# Fitting a helical minibinder to a Bacteriovoracales lipoprotein

The chemical problem at this site is its mixed character. Aromatic and aliphatic side chains, which favor being covered, lie beside loops bearing lysine, arginine, glutamine and glutamate, which are comfortable in water. A binder has to bury nonpolar surface without leaving polar groups stranded.

The target is a putative lipoprotein from Bacteriovoracales, and the sequence shown may be a single domain of it. The binder is a 66-residue minibinder. All structures and binding effects described here are computed, and none is measured.

Target sequence: MKTLFFIPFILLLSLSCSKEEPRYTPLELYDVAIKCDKSIEQLRLNDLNRPLCKNYPEGCVQEYVFRYKIRLVEMAVIMYQTPELAKKAAKELNQYYVRNWVFDEIKGEPVLEDYVTKCFGAVNPQ

Starting binder: NLEEALSLIKTLIFMDLQEIDLRELHAAANPGDPEITEEVQRELADYDEQLEQLEEMLAEVEEAMQ

Predicted structure:
């Protein structure tokens, strides 16, 4: 019966070969943003300006929400659990997404729409 | 060089702002715990001091790049 505790080590190694859809960490996203346009500002969050996941479609990650500013115009930058949930959320919001991120408060703001499409390749999936 | 210094300083500011918000969220999740609230206030004071220093360094680098 001691052989029943054989370690399936080989099975664990095979799981590491799975393909994953591309994602950005918060730092990777910021790096793309600033390398594209150095005037981008990350704003300090407070209770008045913090994006709240309770107001967003399913999959929003509250620990990784931000506000960026460019040329006096602000946008919300929201991490999603998966790229699929980010796309669904952007469609419901009529806003933009790239990978696992949603850009909110940008529809109708040409400066912001141009920025996210040029710098991230973000799309509005409507 | 100055461009590398600019990029590094802005990244450090980004990390500080993220830590500040995570600490504020932690305190908000535990409003009835005075030990957590006091610890967070001490941590925020330290991060605010770091942020002020980083913003001064940023201003110096930006001035030098003109």
């Amino acid at each position: 019966m001691k052989t029943l505790f054989f370690i399936p080590f080989i099975l664990l190694l095979s799981l590491s070969c799975s393909k994953e859809e591309p994602r950005y960490t918060p730092l990777e996203l910021y790096d793309v943003a600033i390398k594209c346009d150095k005037s981008i500002e990350q704003l300090r969050l407070n209770d008045l300006n913090r994006p709240l996941c309770k107001n967003y479609p399913e999959g929003c990650v509250q620990e990784y929400v931000f506000r960026y500013k460019i040329r006096l115009v602000e946008m919300a930058v929201i991490m999603y659990q998966t790229p699929e949930l980010a796309k669904k959320a952007a469609k419901e919001l009529n806003q933009y997404y790239v990978r696992n991120w949603v850009f909110d408060e940008i529809k109708g703001e040409p400066v912001l729409e141009d920025y996210v499409t040029k710098c991230f390749g973000a799309v509005n999936p409507q | 060089n100055l461009e590398e210094a600019l990029s590094l300083i802005k990244t450090l500011i980004f990390m500080d702002l993220q830590e500040i918000d995570l600490r504020e969220l932690h305190a908000a999740a535990n409003p009835g715990d005075p030990e957590i609230t006091e610890e967070v206030q001490r941590e925020l004071a330290d991060y605010d001091e770091q942020l002020e220093q980083l913003e001064e360094m940023l201003a110096e680098v930006e001035e030098a790049m003109q």

The binder meets the target mainly through its first helix, while Asp48 on its second helix forms a salt bridge with target Arg44. Each round makes one replacement in the running best, initially the starting binder.

## Round 1: E62R

Binder Glu62, on the second helix, has no steady contact with the target. The predicted affinity for E62R is severely compromised.

The variant settles into no reliable bound arrangement, and the contacts do not explain why. Reversing the charge might disturb the binder's fold or its attraction to a site containing several basic residues. Glu62 stays.

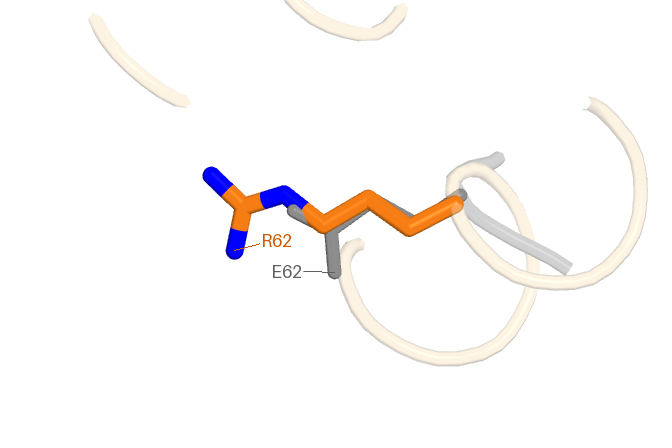
E62R with no target residue near enough to draw; in the close-ups, the old side chain is gray, the new one orange and target residues blue. The close-ups each come from a single predicted structure, whose polar contacts are dashed; some don't hold up in repeat predictions, and the text doesn't count them.

## Round 2: L25R

Binder Leu25, on the first helix, rests against target Arg50 and Gln62. What L25R produces in the model is weaker binding.

The arginine hydrogen-bonds to the backbone of target Gln62 and Glu63, but brings its positive charge close to target Arg50. Binder Glu24 switches its salt bridge from Arg50 to target Arg44, and binder Glu3 loses its bridge to target Lys38. Repulsion probably outweighs the new hydrogen bonds. Leu25 stays.

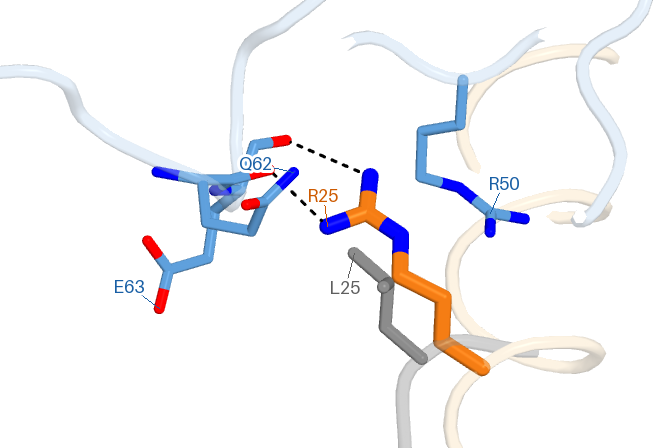
L25R with target Arg50, Gln62 and Glu63.

## Round 3: Q18M

Binder Gln18, midway along the first helix, lies against the rings of target Tyr64 and Phe66. Set against the running best, Q18M is predicted to outperform it.

Methionine keeps both rings and also reaches target Pro26. A flexible, nonpolar side chain likely suits this patch better than an amide, which must shed water to sit there. Q18M joins the running best.

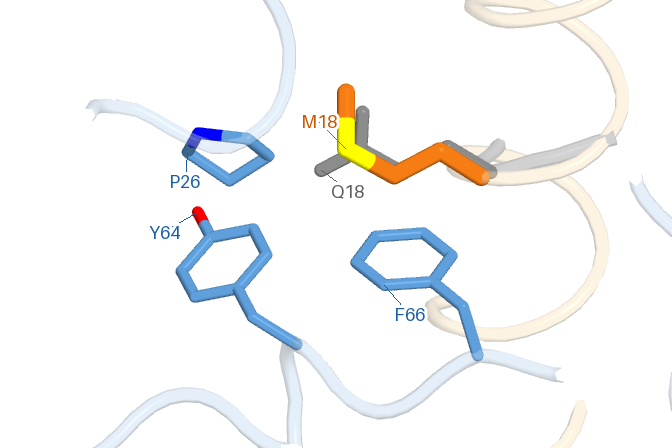
Q18M with target Pro26, Tyr64 and Phe66.

## Round 4: L51M

Binder Leu51, on the second helix, only grazes target Arg44. So, the L51M variant versus the running best: they are predicted to bind about the same.

Methionine makes no lasting target contact. Exchanging similar nonpolar residues at the margin apparently matters little, and Leu51 stays.

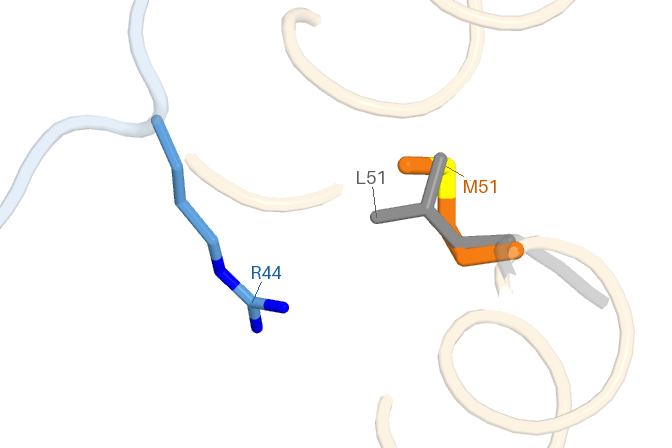
L51M with target Arg44.

## Round 5: R23A

Binder Arg23 sits on the first helix without a steady target partner. The R23A variant is computed to engage the target about as strongly as the running best does.

Alanine has no partner either. The distant salt bridge between binder Glu3 and target Lys38 drops out, which suggests that it contributes little. The replacement is not kept.

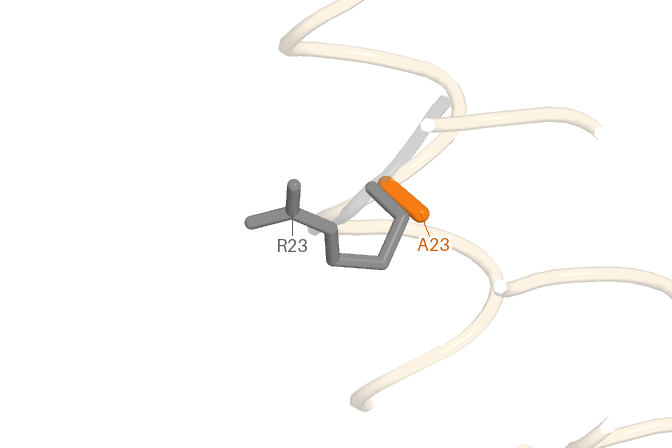
R23A, with no target residue near enough to draw.

## Round 6: F14L

Binder Phe14, on the first helix, nestles among target Pro26, Leu27, Tyr30, Gln42 and Phe66. The predicted affinity for F14L is greatly reduced.

Leucine still meets Leu27, Tyr30 and Gln42 but loses Pro26 and Phe66. Being hydrophobic is apparently not enough, and the broad, flat ring is probably needed to span the pocket. Phe14 stays.

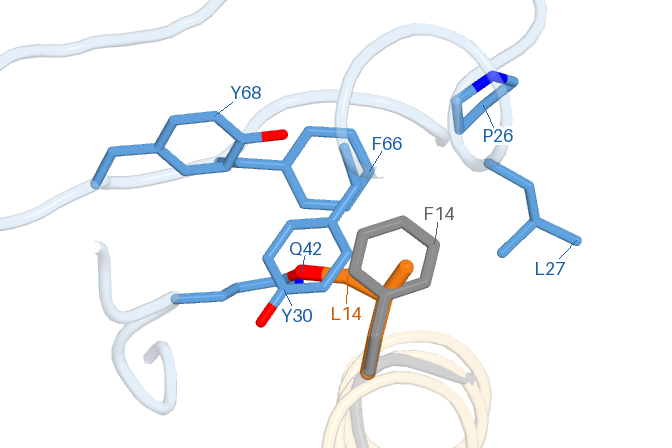
F14L with target Pro26, Leu27, Tyr30, Gln42, Phe66 and Tyr68.

## Round 7: L17H

Binder Leu17, on the first helix, leans on target Gln42 and Arg44. L17H produces tighter predicted binding.

Histidine keeps that packing and hydrogen-bonds to both the side chain and the backbone of Gln42. Binder Leu22 also gains contact with target Tyr64. The imidazole likely suits this polar loop because it covers surface while satisfying groups that leucine cannot bond with. L17H is carried forward alongside Q18M.

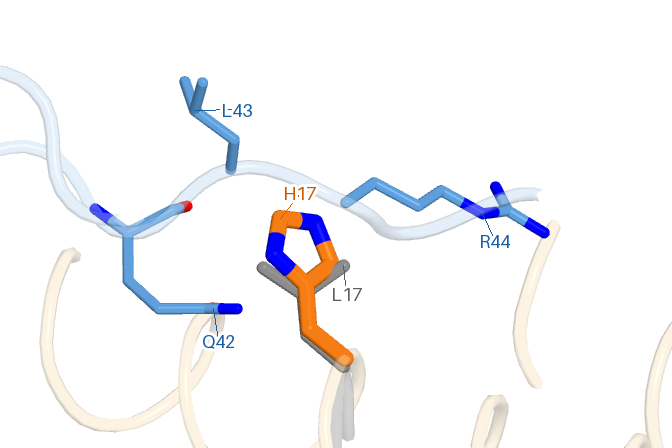
L17H with target Gln42, Leu43 and Arg44.

## Round 8: E3P

Binder Glu3, at the start of the first helix, now only brushes target Lys38. In computed standing, E3P roughly matches the running best.

Proline lies against Lys38 with no charge to offer it. A helix's first turn usually tolerates proline, because its backbone NH groups have no helical partners to lose. Glu3 stays.

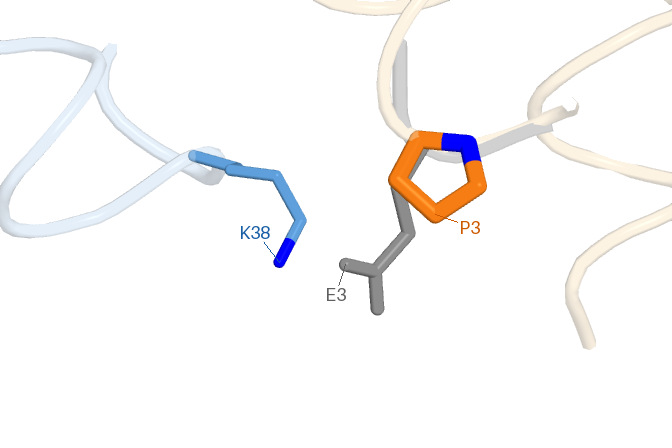
E3P with target Lys38.

## Round 9: F14H

Binder Phe14 occupies the pocket formed by target Pro26, Leu27, Tyr30, Gln42 and Phe66. Compared with the running best, the F14H variant is predicted to bind far more weakly.

No dependable bound structure emerges, so new contacts cannot be assigned. Histidine is aromatic, but it is smaller and more polar than phenylalanine, and plausibly a poor match for this largely nonpolar pocket. Phe14 stays.

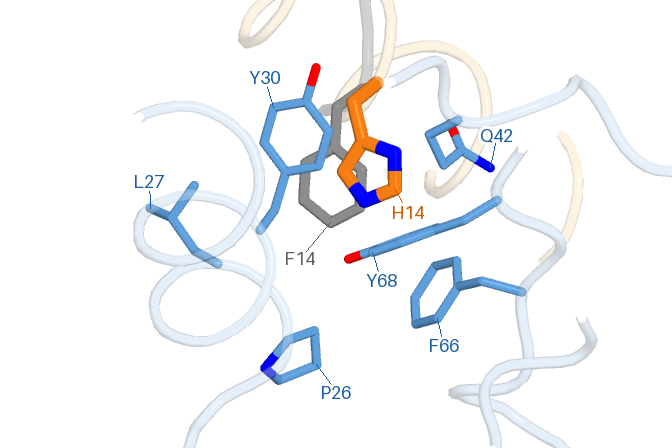
F14H laid onto the earlier design's pose, with target Pro26, Leu27, Tyr30, Gln42, Phe66 and Tyr68.

## Round 10: L25P

Binder Leu25 lies against target Arg50 and Gln62. In the model, the L25P variant engages the target less strongly than the running best does.

Proline holds no steady target contact. Binder Asp21 and Glu24 lose their salt bridges to Arg50, and binder Ile20 leaves target Arg44. This far into a helix, proline disrupts backbone hydrogen bonding, so it probably distorts the segment as well as removing leucine's packing. Leu25 stays.

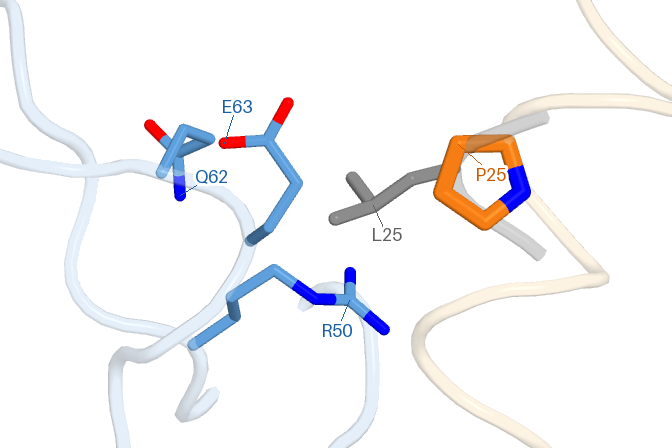
L25P with target Arg50, Gln62 and Glu63.

## Round 11: S7V

Binder Ser7, early in the first helix, makes only glancing contact with target Ile34. The predicted affinity for S7V is improved.

Valine sits against both Ile34 and target Lys38, and the added nonpolar contact is the likely source of the gain. Farther along, binder Leu25 picks up target Glu63, while binder Ile20 leaves target Arg44 and binder Asp21 loses its bridge to target Arg50. S7V joins Q18M and L17H in the running best.

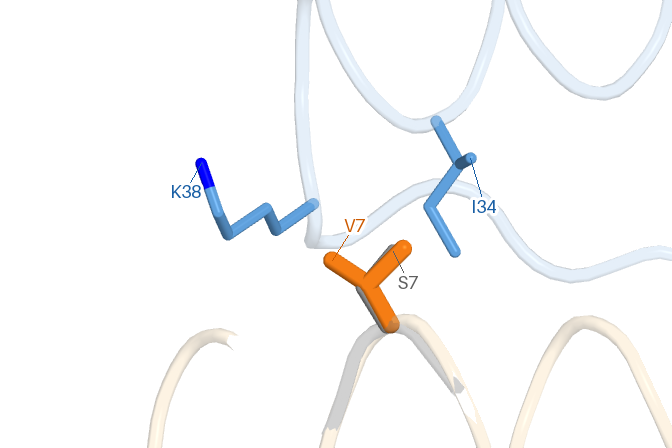
S7V with target Ile34 and Lys38.

## Round 12: E24Q

Binder Glu24, on the first helix, forms a salt bridge with target Arg50. E24Q leaves modelled binding essentially unaltered.

Glutamine only skims target Leu45 and Arg50. However, binder Asp21 regains its bridge to Arg50, binder Ile20 returns to target Arg44, and binder Leu25 trades target Glu63 for Arg50. These shifts may compensate, with one acid standing in for the other. Glu24 stays.

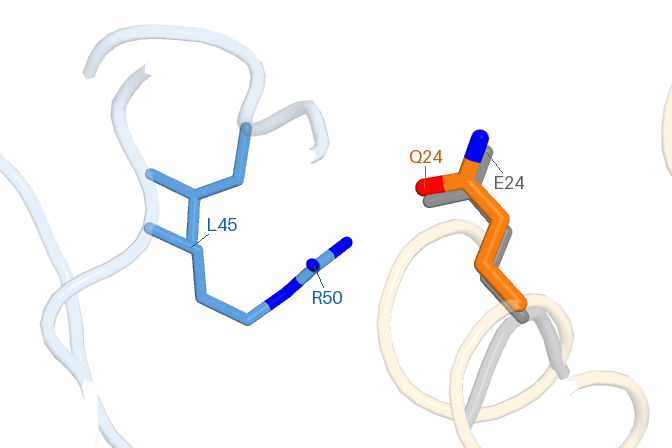
E24Q with target Leu45 and Arg50.

## Round 13: F14H

With Val7 now in the binder, Phe14 still contacts target Pro26, Leu27, Tyr30, Gln42 and Phe66. In this setting, F14H is predicted to underperform the running best.

This time the model places the histidine against Tyr30, Gln42 and Phe66, but not Pro26 or Leu27. Binder Met15 and Met18 reach Leu27 instead. Binder Lys10 loses a backbone hydrogen bond to Tyr30, binder His17 loses its bond to the Gln42 backbone, and binder Leu22 leaves target Tyr64. An incompletely filled pocket seems to unsettle the neighboring contacts. Phe14 stays.

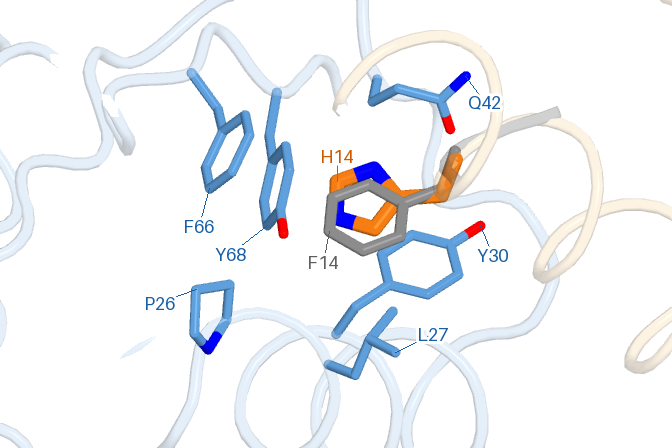
F14H with target Pro26, Leu27, Tyr30, Gln42, Phe66 and Tyr68.

## Round 14: L22V

Binder Leu22, on the first helix, rests on target Glu63 and Tyr64. So, L22V versus the running best: their computed binding is about equal.

The shorter valine loses Tyr64 and scarcely reaches Glu63, which suggests that this packing is of minor importance. Leu22 stays.

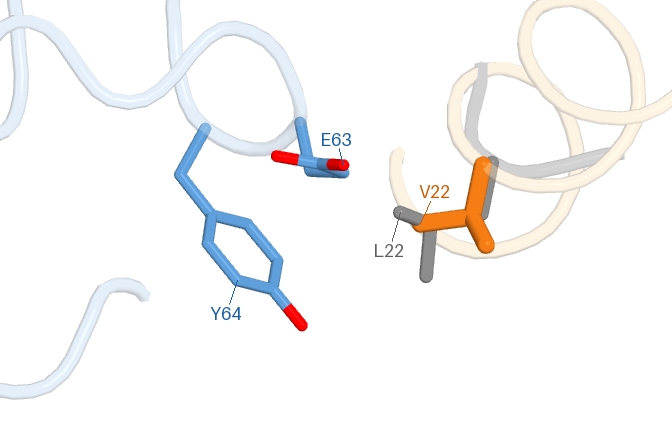
L22V with target Glu63 and Tyr64.

## Round 15: T11A

Binder Thr11, on the first helix, lightly touches target Leu27 and Tyr30. The T11A variant is expected to engage the target less strongly than the running best does.

Alanine keeps only a faint contact with Tyr30. Binder Val7 loses target Ile34, and binder Lys10 loses hydrogen bonds to Tyr30 and the backbone of target Ile40. Binder Ile20 and Asp21 regain target Arg44 and Arg50, respectively, without offsetting the loss. Threonine may help seat this stretch of helix despite its light contact, and it stays.

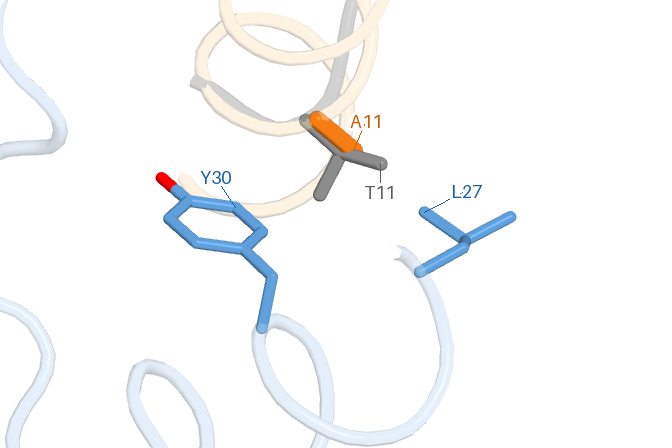
T11A with target Leu27 and Tyr30.

## Round 16: V7M

Binder Val7 sits against target Ile34 and Lys38. The predicted affinity for V7M is about unchanged.

Methionine keeps Ile34 and exchanges Lys38 for target Lys35. Covering Ile34 with a nonpolar group seems to be what counts, and extra length brings no clear advantage. Val7 stays.

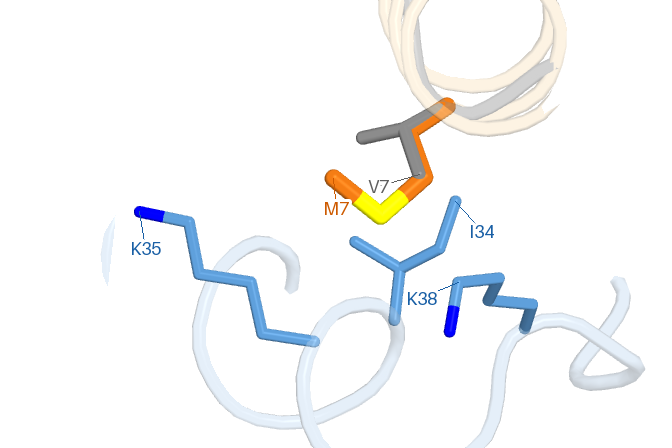
V7M with target Ile34, Lys35 and Lys38.

## Round 17: F14I

Binder Phe14 spans target Pro26, Leu27, Tyr30, Gln42 and Phe66. What F14I produces is much weaker predicted binding.

Isoleucine retains only Tyr30 and Gln42. Binder Lys10 loses its backbone hydrogen bond to Tyr30, and binder His17 loses its packing and side-chain bond with Gln42. Binder Met15 reaches Leu27, and binder Ile20 and Asp21 regain target Arg44 and Arg50, but these gains fall short. Like leucine and histidine, isoleucine probably cannot fill the pocket, as none of them is seen to reach Pro26. Phe14 stays.

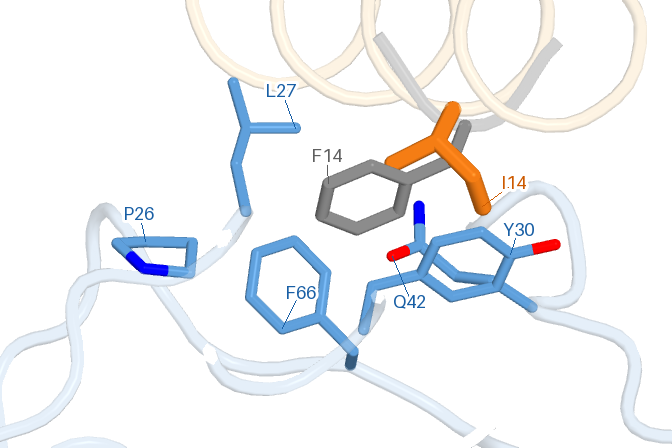
F14I with target Pro26, Leu27, Tyr30, Gln42 and Phe66.

## The final design

The best design overall is the one from round 11, carrying S7V+L17H+Q18M. It is predicted to bind far better than the starting binder, and its interface is modelled with confidence.

Final binder: NLEEALVLIKTLIFMDHMEIDLRELHAAANPGDPEITEEVQRELADYDEQLEQLEEMLAEVEEAMQ

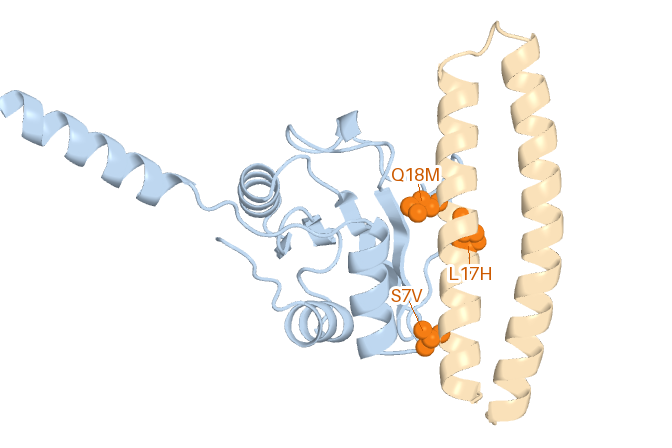
The whole final complex, with the target pale blue, the binder pale orange and the side chains that differ from the start as orange spheres.

## What this target wants from a binder

The predictions favor a helix anchored by phenylalanine at binder position 14, in the pocket of target Pro26, Leu27, Tyr30, Gln42 and Phe66. Around that anchor, they favor methionine at 18 against target Pro26, Tyr64 and Phe66, histidine at 17 to hydrogen-bond with target Gln42, and valine or methionine at 7 over target Ile34. Threonine is preferred to alanine at 11, and leucine to arginine or proline at 25.

Binder Lys10 hydrogen-bonds to the backbone of target Lys38 and Ile40, and binder Asp48 pairs with target Arg44, though neither is tested by replacement. Binder positions 3, 22, 23, 24 and 51 tolerate the changes tried, and individual salt bridges to target Lys38 and Arg50 appear dispensable.

The predictions argue against a smaller or more polar residue at binder position 14, a positive charge beside target Arg50, and proline late in the first helix. They also disfavor arginine in place of binder Glu62, even though that position makes no steady contact with the target.